# Side-chain replacements in a minibinder against MraZ

The binding site on MraZ, a transcriptional regulator from the Terrabacteria group, poses a problem of mixed chemistry. Leucine, methionine and phenylalanine side chains lie among charged and polar groups, spread over helices, strands and loops. A binder has to cover the oily surfaces without leaving buried polar groups short of partners.

The target sequence is: MFMGEYNHTIDTKGRIIVPSKLRDALGDEFVVTLGLDGCLFVYPNDEWLNFVNQLKGLPGTKDARQLQRYFMAGAVTCEADKQGRILIPSKLREHAGLEKDVVFVGVLSKIEIWSKERWECNNNYDNVNEIAEHMSDFGLSF

The starting binder has 63 residues and three helices: SSVASIVEAMLEKYRKIKKEGNKEEVEKFISNVQELKKTAAEKGDSEALNIALDLGTLIKKLN

The two are predicted to dock like this:
């Protein structure tokens, strides 16, 4: 399972080093796609298949088809080089605003890649209680 | 992150419910996650959707 925050940089060609602590579980080849809230999602191949199955489990509404298209059309396979670097395609870099300072965030089954600027705006621990209350409305309480 | 912490806490709750062997509570938990996923997708609630998708993946692996 992926955990922790790792600060790295992306170069002008769009190359970034995958944190060494994440490499074994991620494997040599993995999927990068558009994430929610302006980040990128990174999945090992087996977890990518699990995620796709979760998308297929949504009802057949227009919103669900748009979500499926969003994640599937944005997805690319990446392969780390011998130094542990991957190339983030320009379309994905533009989506996530990746220019220099980036943060890898371990989120159990996946990794998120954020610009450091967006991470600081979106990683607001003050709203955890609001999220917990929202989830309890669905019978998912702590 | 907030998402990771919430998913981890909910996953631990699921493990306790499953260990106690109460099949009705297990099915209710799964149903609640599916309803959260459906509602979050319909409303465009990206945080709730992220949580529900991750939970759905992880609880399925525990079955």
């Amino acid at each position: 399972m992926f955990m922790g925050e790792y600060n790295h940089t992306i170069d002008t060609k769009g190359r970034i080093i995958v944190p060494s602590k994440l490499r074994d579980a991620l494997g040599d080849e993995f999927v990068v796609t558009l994430g929610l809230d302006g980040c990128l999602f990174v999945y090992p191949n087996d977890e990518w298949l699990n995620f796709v199955n979760q998308l297929k489990g949504l009802p057949g509404t227009k919103d669900a088809r748009q979500l499926q298209r969003y994640f599937m059309a944005g997805a690319v396979t990446c392969e780390a080089d011998k130094q542990g670097r991957i190339l983030i395609p320009s379309k994905l870099r533009e989506h996530a605003g990746l220019e220099k300072d980036v943060v890898f965030v371990g989120v159990l089954s996946k990794i998120e890649i954020w610009s450091k600027e967006r991470w600081e705006c979106n990683n607001n621990y003050d709203n955890v209680n609001e999220i917990a209350e929202h989830m309890s409305d669905f019978g998912l309480s702590f | 992150s907030s998402v990771a912490s919430i998913v981890e806490a909910m996953l631990e709750k699921y493990r306790k419910i499953k260990k106690e062997g109460n099949k009705e509570e297990v099915e209710k938990f799964i149903s609640n996650v599916q309803e959260l996923k459906k509602t979050a997708a319909e409303k465009g609630d990206s945080e709730a959707l992220n949580i529900a998708l991750d939970l759905g993946t992880l609880i399925k692996k525990l079955n």

All structures and binding outcomes here are computed by a model, and none is measured. Each variant is compared with the reference, the best design so far, and its replacements carry forward only if it becomes the new reference. Replacements come in pairs, so an outcome belongs to the pair.

## M10W and K61R

Binder M10, in helix 1, nestles against target M135, L140, S141 and F142. Binder K61, in helix 3, forms a salt bridge with target E47. The pair is predicted to be severely damaging, and the variant cannot be placed reliably on the target. Tryptophan may overfill the space that a flexible methionine fits, though arginine could also contribute.

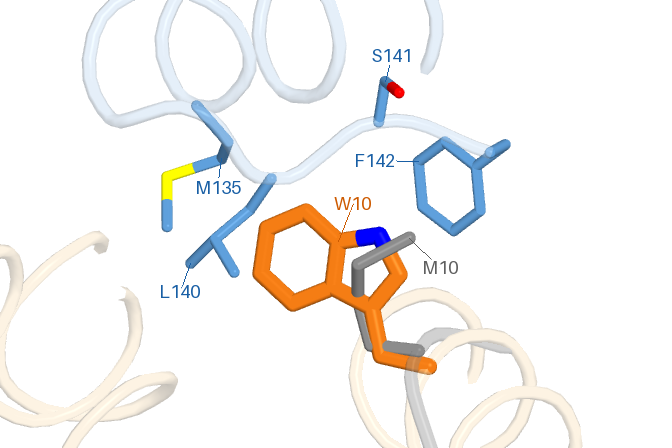
M10W beside target M135, L140, S141 and F142, with the old side chain gray, the new one orange and target residues blue. Throughout, dashed lines are the polar contacts of just the one model drawn; the text counts only contacts that most of the models share.

## E8Q and A41P

Binder E8, in helix 1, grazes target L108, while binder A41, in helix 2, brushes target L58 and D63. These replacements are predicted to be tolerated, and the reference stays. Both new residues make only marginal contact, which may explain why even a helix-straining proline changes little.

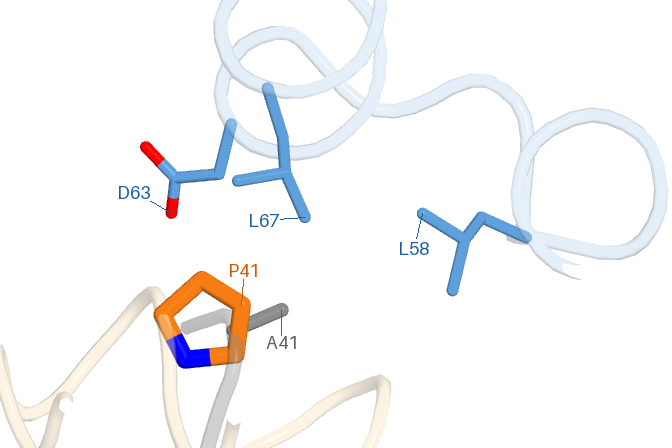
A41P near target L58, D63 and L67.

## K38V and E47L

In helix 2, binder K38 rests on target P59. In helix 3, binder E47 hydrogen-bonds to target N127 and touches target I131. The variant is predicted to strengthen binding and becomes the reference. Valine and leucine keep the contacts with target P59 and I131, while the hydrogen bond goes. Nonpolar side chains probably suit these nonpolar partners because no charge has to shed its water.

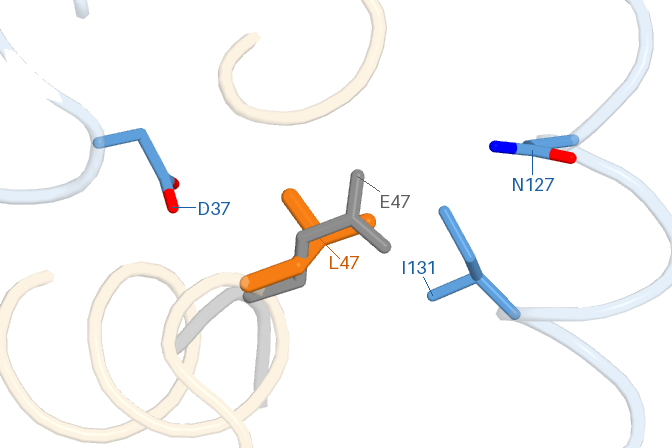
E47L with target D37, N127 and I131.

## S1I and K37R

The binder's terminal S1 lies against target W119. Its K37, in helix 2, hydrogen-bonds to target Q54 and leans on target L58. The result is a large predicted loss, with no dependable bound arrangement. Both new side chains are bulkier, but there are no contacts to show whether crowding is responsible.

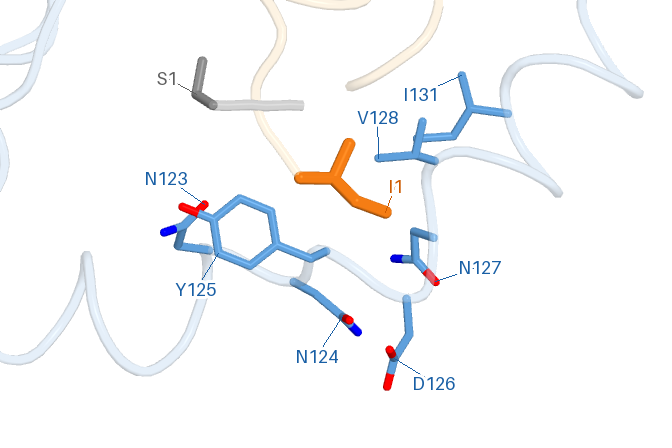
S1I, overlaid on the reference pose, near target N123 to V128 and I131.

## E8D and L53A

Binder E8 now rests against target L108, and binder L53, in helix 3, contacts target F51 and L55. Shortening both is predicted to weaken binding greatly, and no convincing complex emerges. Alanine plausibly leaves a hydrophobic patch uncovered, while aspartate may destabilize helix 1.

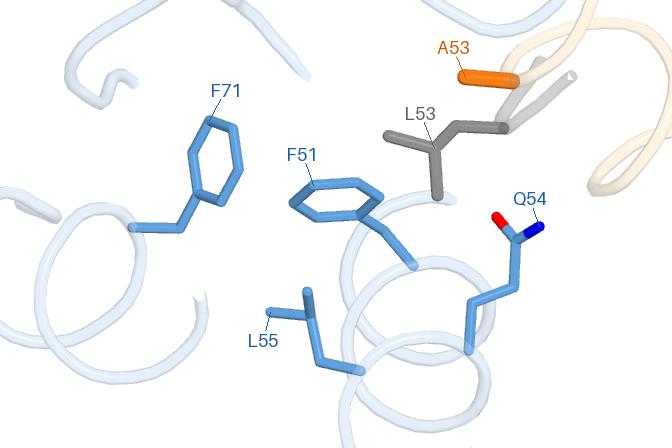
L53A facing target F51, Q54, L55 and F71.

## A4H and L11M

In binder helix 1, A4 sits on target V107 and L11 skims target M1. This pair is predicted to diminish binding. Histidine contacts target L108 instead, methionine finds no steady partner, and binder V3 loses its contact with target V107. The ring may be too large for the helix's close approach here.

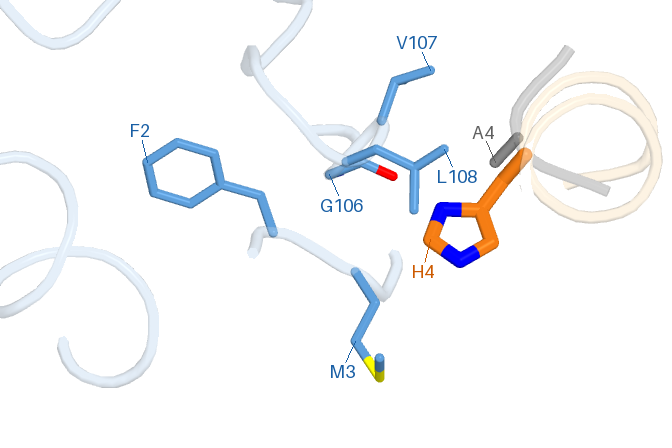
A4H beside target G106, V107 and L108.

## E35K and D54S

Binder E35, in helix 2, lies along target F138, and binder D54, in helix 3, makes a salt bridge with target K110. A large predicted gain makes this variant the reference. Lysine keeps the aromatic contact, and serine hydrogen-bonds to target K110.

These similar contacts do not explain the size of the gain. One possibility is that a less negative binder suits a site bearing several acidic residues. Another is that serine costs less to bury than aspartate, since a salt bridge does not always repay the removal of water.

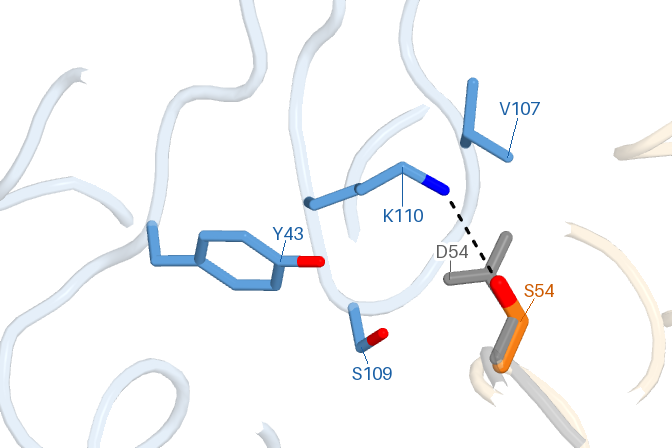
D54S with target Y43, V107, S109 and K110.

## A4V and A9F

Two alanines of binder helix 1, A4 and A9, touch target V107 and F142 respectively. Enlarging them is predicted to be strongly damaging. Both keep their partners, but binder L53 and K61 lose packing against target Q54 and E47. Extra bulk on helix 1 may shift how helix 3 sits.

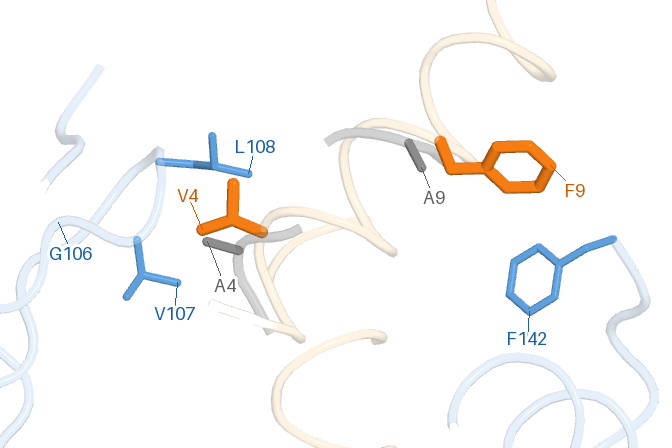
A4V and A9F with target G106, V107, L108 and F142.

## S2P and T57V

Binder S2, at the start of helix 1, lightly touches target N123, N124, Y125 and V128. Binder T57, in helix 3, meets target N50. Together the replacements are predicted to boost binding, and both enter the reference. Proline settles on target Y125, and valine reaches target F51 as well as N50. Added nonpolar contact with aromatic rings is a likely reason, and a helix's first turn accommodates proline well.

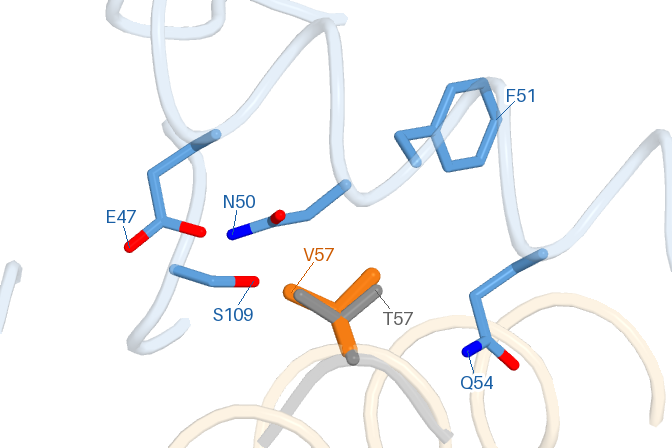
T57V among target E47, N50, F51, Q54 and S109.

## K35W and G56S

Binder K35 lies on target F138, while the backbone of binder G56, in helix 3, hydrogen-bonds to target Q54. The outcome is a predicted loss. Tryptophan retains target F138 and serine bonds to target Q54, but binder F29 leaves target L140 and binder N32 loses its bond to the target F138 backbone. Either larger residue might disturb the fit of helix 2.

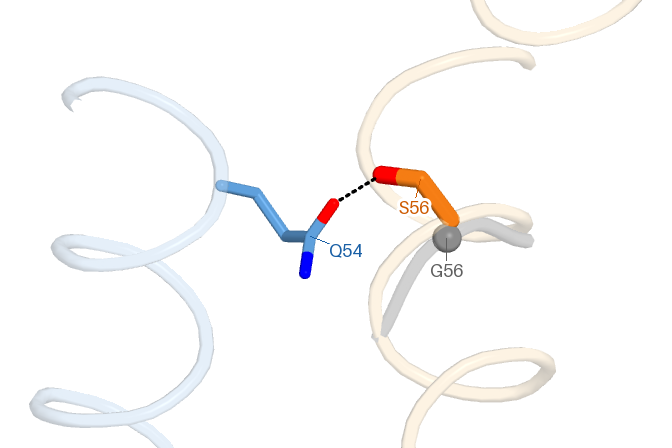
G56S next to target Q54.

## L36K and K37R

Binder L36, in helix 2, sits among target M135, F138 and L140, and neighboring K37 engages target Q54 and L58. The variant is predicted to weaken binding sharply, leaving its placement uncertain. Burying lysine's charge in an oily cluster is probably costly, although K37R has now appeared in two large predicted losses.

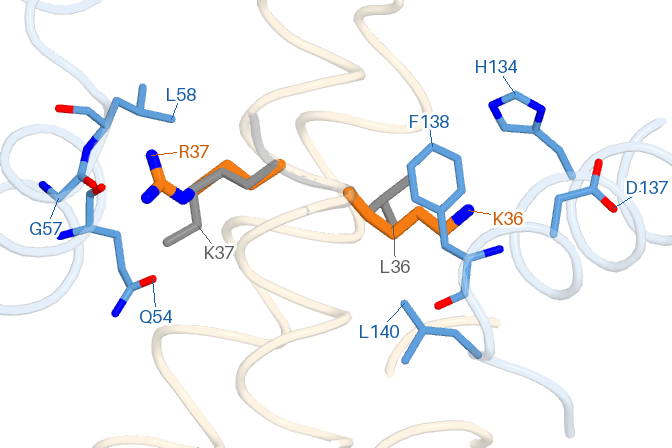
L36K and K37R, overlaid on the reference pose, with target Q54, L58, F138 and L140.

## L55S and K61E

In binder helix 3, L55 scarcely reaches target M135, and K61 pairs with target E47. These replacements are predicted to be damaging. Serine only grazes target L108, and glutamate has no lasting contact. Charge reversal likely turns attraction into repulsion, and losing leucine could loosen the binder's own core.

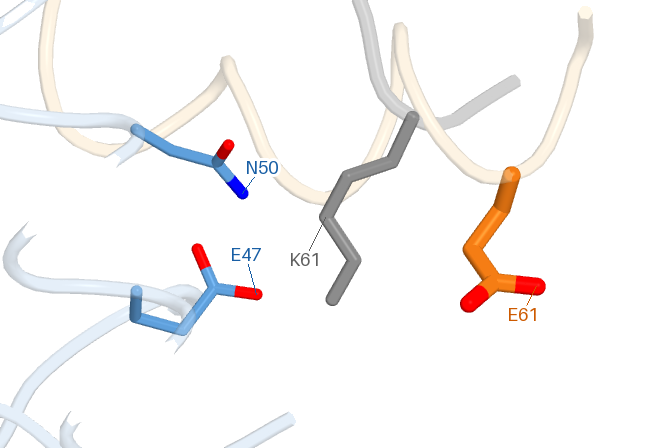
K61E opposite target E47 and N50.

## L36K and L49F

Binder L36 occupies the cluster of target M135, F138 and L140, while binder L49, in helix 3, contacts target L36 and L67. A large predicted loss follows, without a well-defined complex. Seeing this twice with L36K adds to the suspicion of a buried charge, but phenylalanine may also crowd its neighbors.

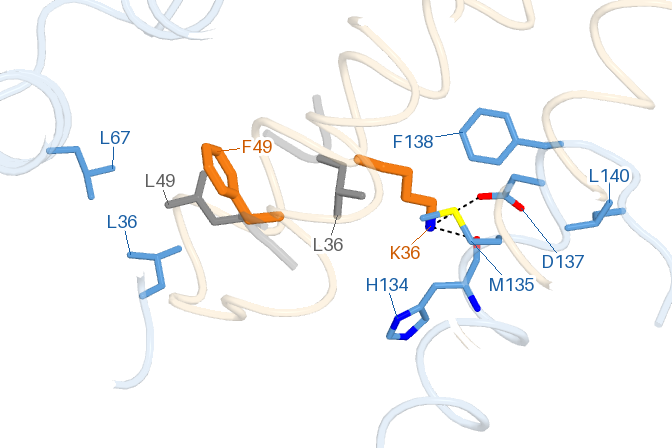
L36K and L49F with target L36, L67, M135, F138 and L140.

## N32A and V33I

In helix 2, binder N32 and V33 both touch target L140, and the asparagine also contacts target F138 and bonds to its backbone. The pair is predicted to be tolerated, leaving the reference unchanged. Both new residues contact only target L140. The hydrogen bond may be dispensable, or isoleucine may offset its loss.

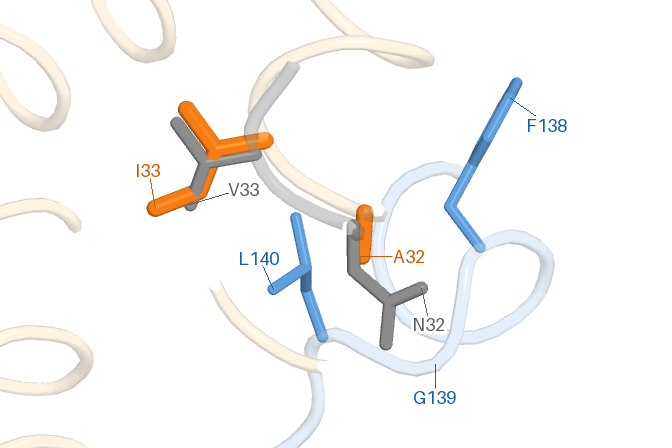
N32A and V33I along target F138, G139 and L140.

## A41E and K61I

Binder A41 sits at the fringe of target D63 and L67, and binder K61 holds its salt bridge to target E47. This variant is predicted to diminish binding severely, and no reliable binding geometry is found. Isoleucine cannot form the bridge, and glutamate may be repelled by target D63.

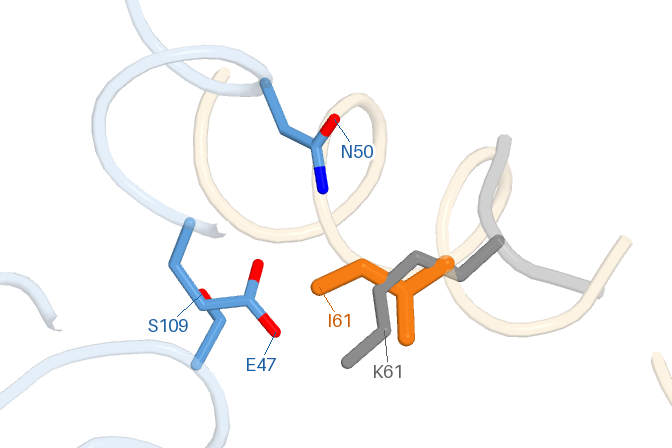
K61I, overlaid on the reference pose, near target E47, N50 and S109.

## V33Y and G56F

Binder V33 touches target L140, and binder G56 offers its backbone to target Q54. Two aromatic replacements are predicted to be highly damaging. Tyrosine gives up target L140 to hydrogen-bond with target Q54, which phenylalanine also presses against. Binder Q34 and V57 lose contacts with target G57 and F51 respectively, suggesting that the rings wedge the surfaces apart.

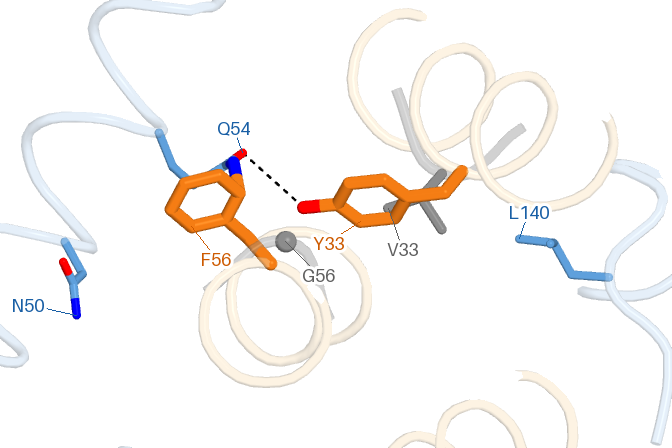
G56F and V33Y with target N50, Q54 and L140.

## T39S and E42A

In binder helix 2, T39 rests on target F138 and E42 just reaches target D63. Trimming both is predicted to leave binding about the same, so the reference stands. Serine keeps the aromatic contact, alanine remains peripheral, and binder S5 gains a hydrogen bond to target Y125. The removed atoms seem to contribute little.

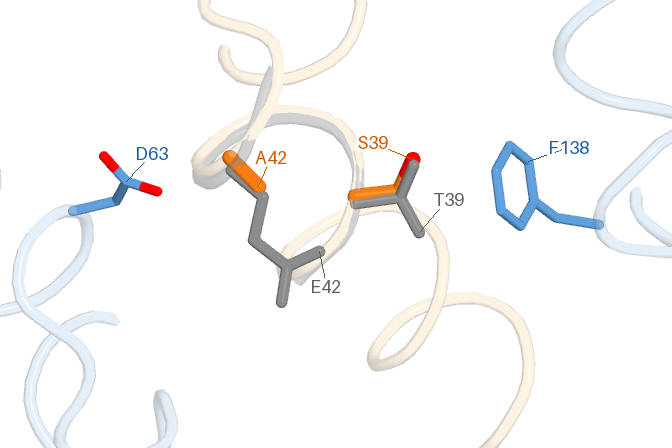
T39S and E42A near target D63 and F138.

## The resulting design

The best design carries K38V, E47L, E35K, D54S, S2P and T57V, for a large predicted gain over the start.

Its sequence is: SPVASIVEAMLEKYRKIKKEGNKEEVEKFISNVQKLKVTAAEKGDSLALNIALSLGVLIKKLN

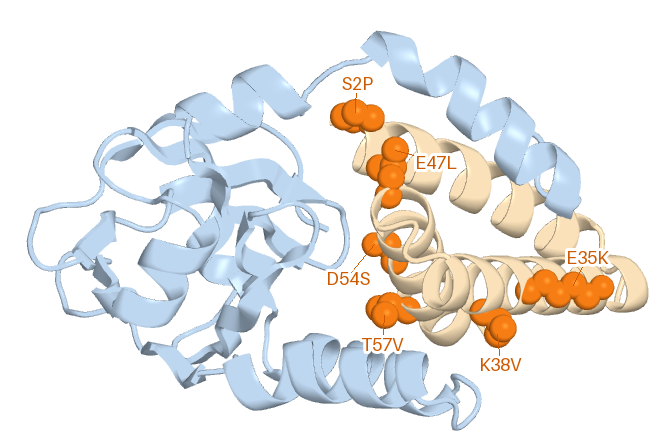
The final complex, with the target pale blue, the binder pale orange and side chains that differ from the start as orange spheres.

## What MraZ wants from a binder

The predictions favor a closely fitted hydrophobic center. Binder I6, M10 and L36 cover the patch formed by target M135, F138, L140 and F142, while binder L49 and L53 cover target L36, L67, F51 and L55. Medium-sized nonpolar side chains appear to suit these positions. Around them, the favored design places proline at binder position 2, valine at 38 and 57, and leucine at 47.

Among polar contacts, the predictions favor keeping binder K37 at target Q54 and binder K61 at target E47. They also prefer lysine at binder position 35 together with serine at 54 over two acids. Binder positions 32, 39 and 42 accept the smaller residues tested.

Although paired replacements leave individual causes uncertain, the predictions argue against extra bulk at binder A4, A9, M10 and G56, a charge at binder position 36, a shortened binder L53, and acidic side chains facing target E47 or D63.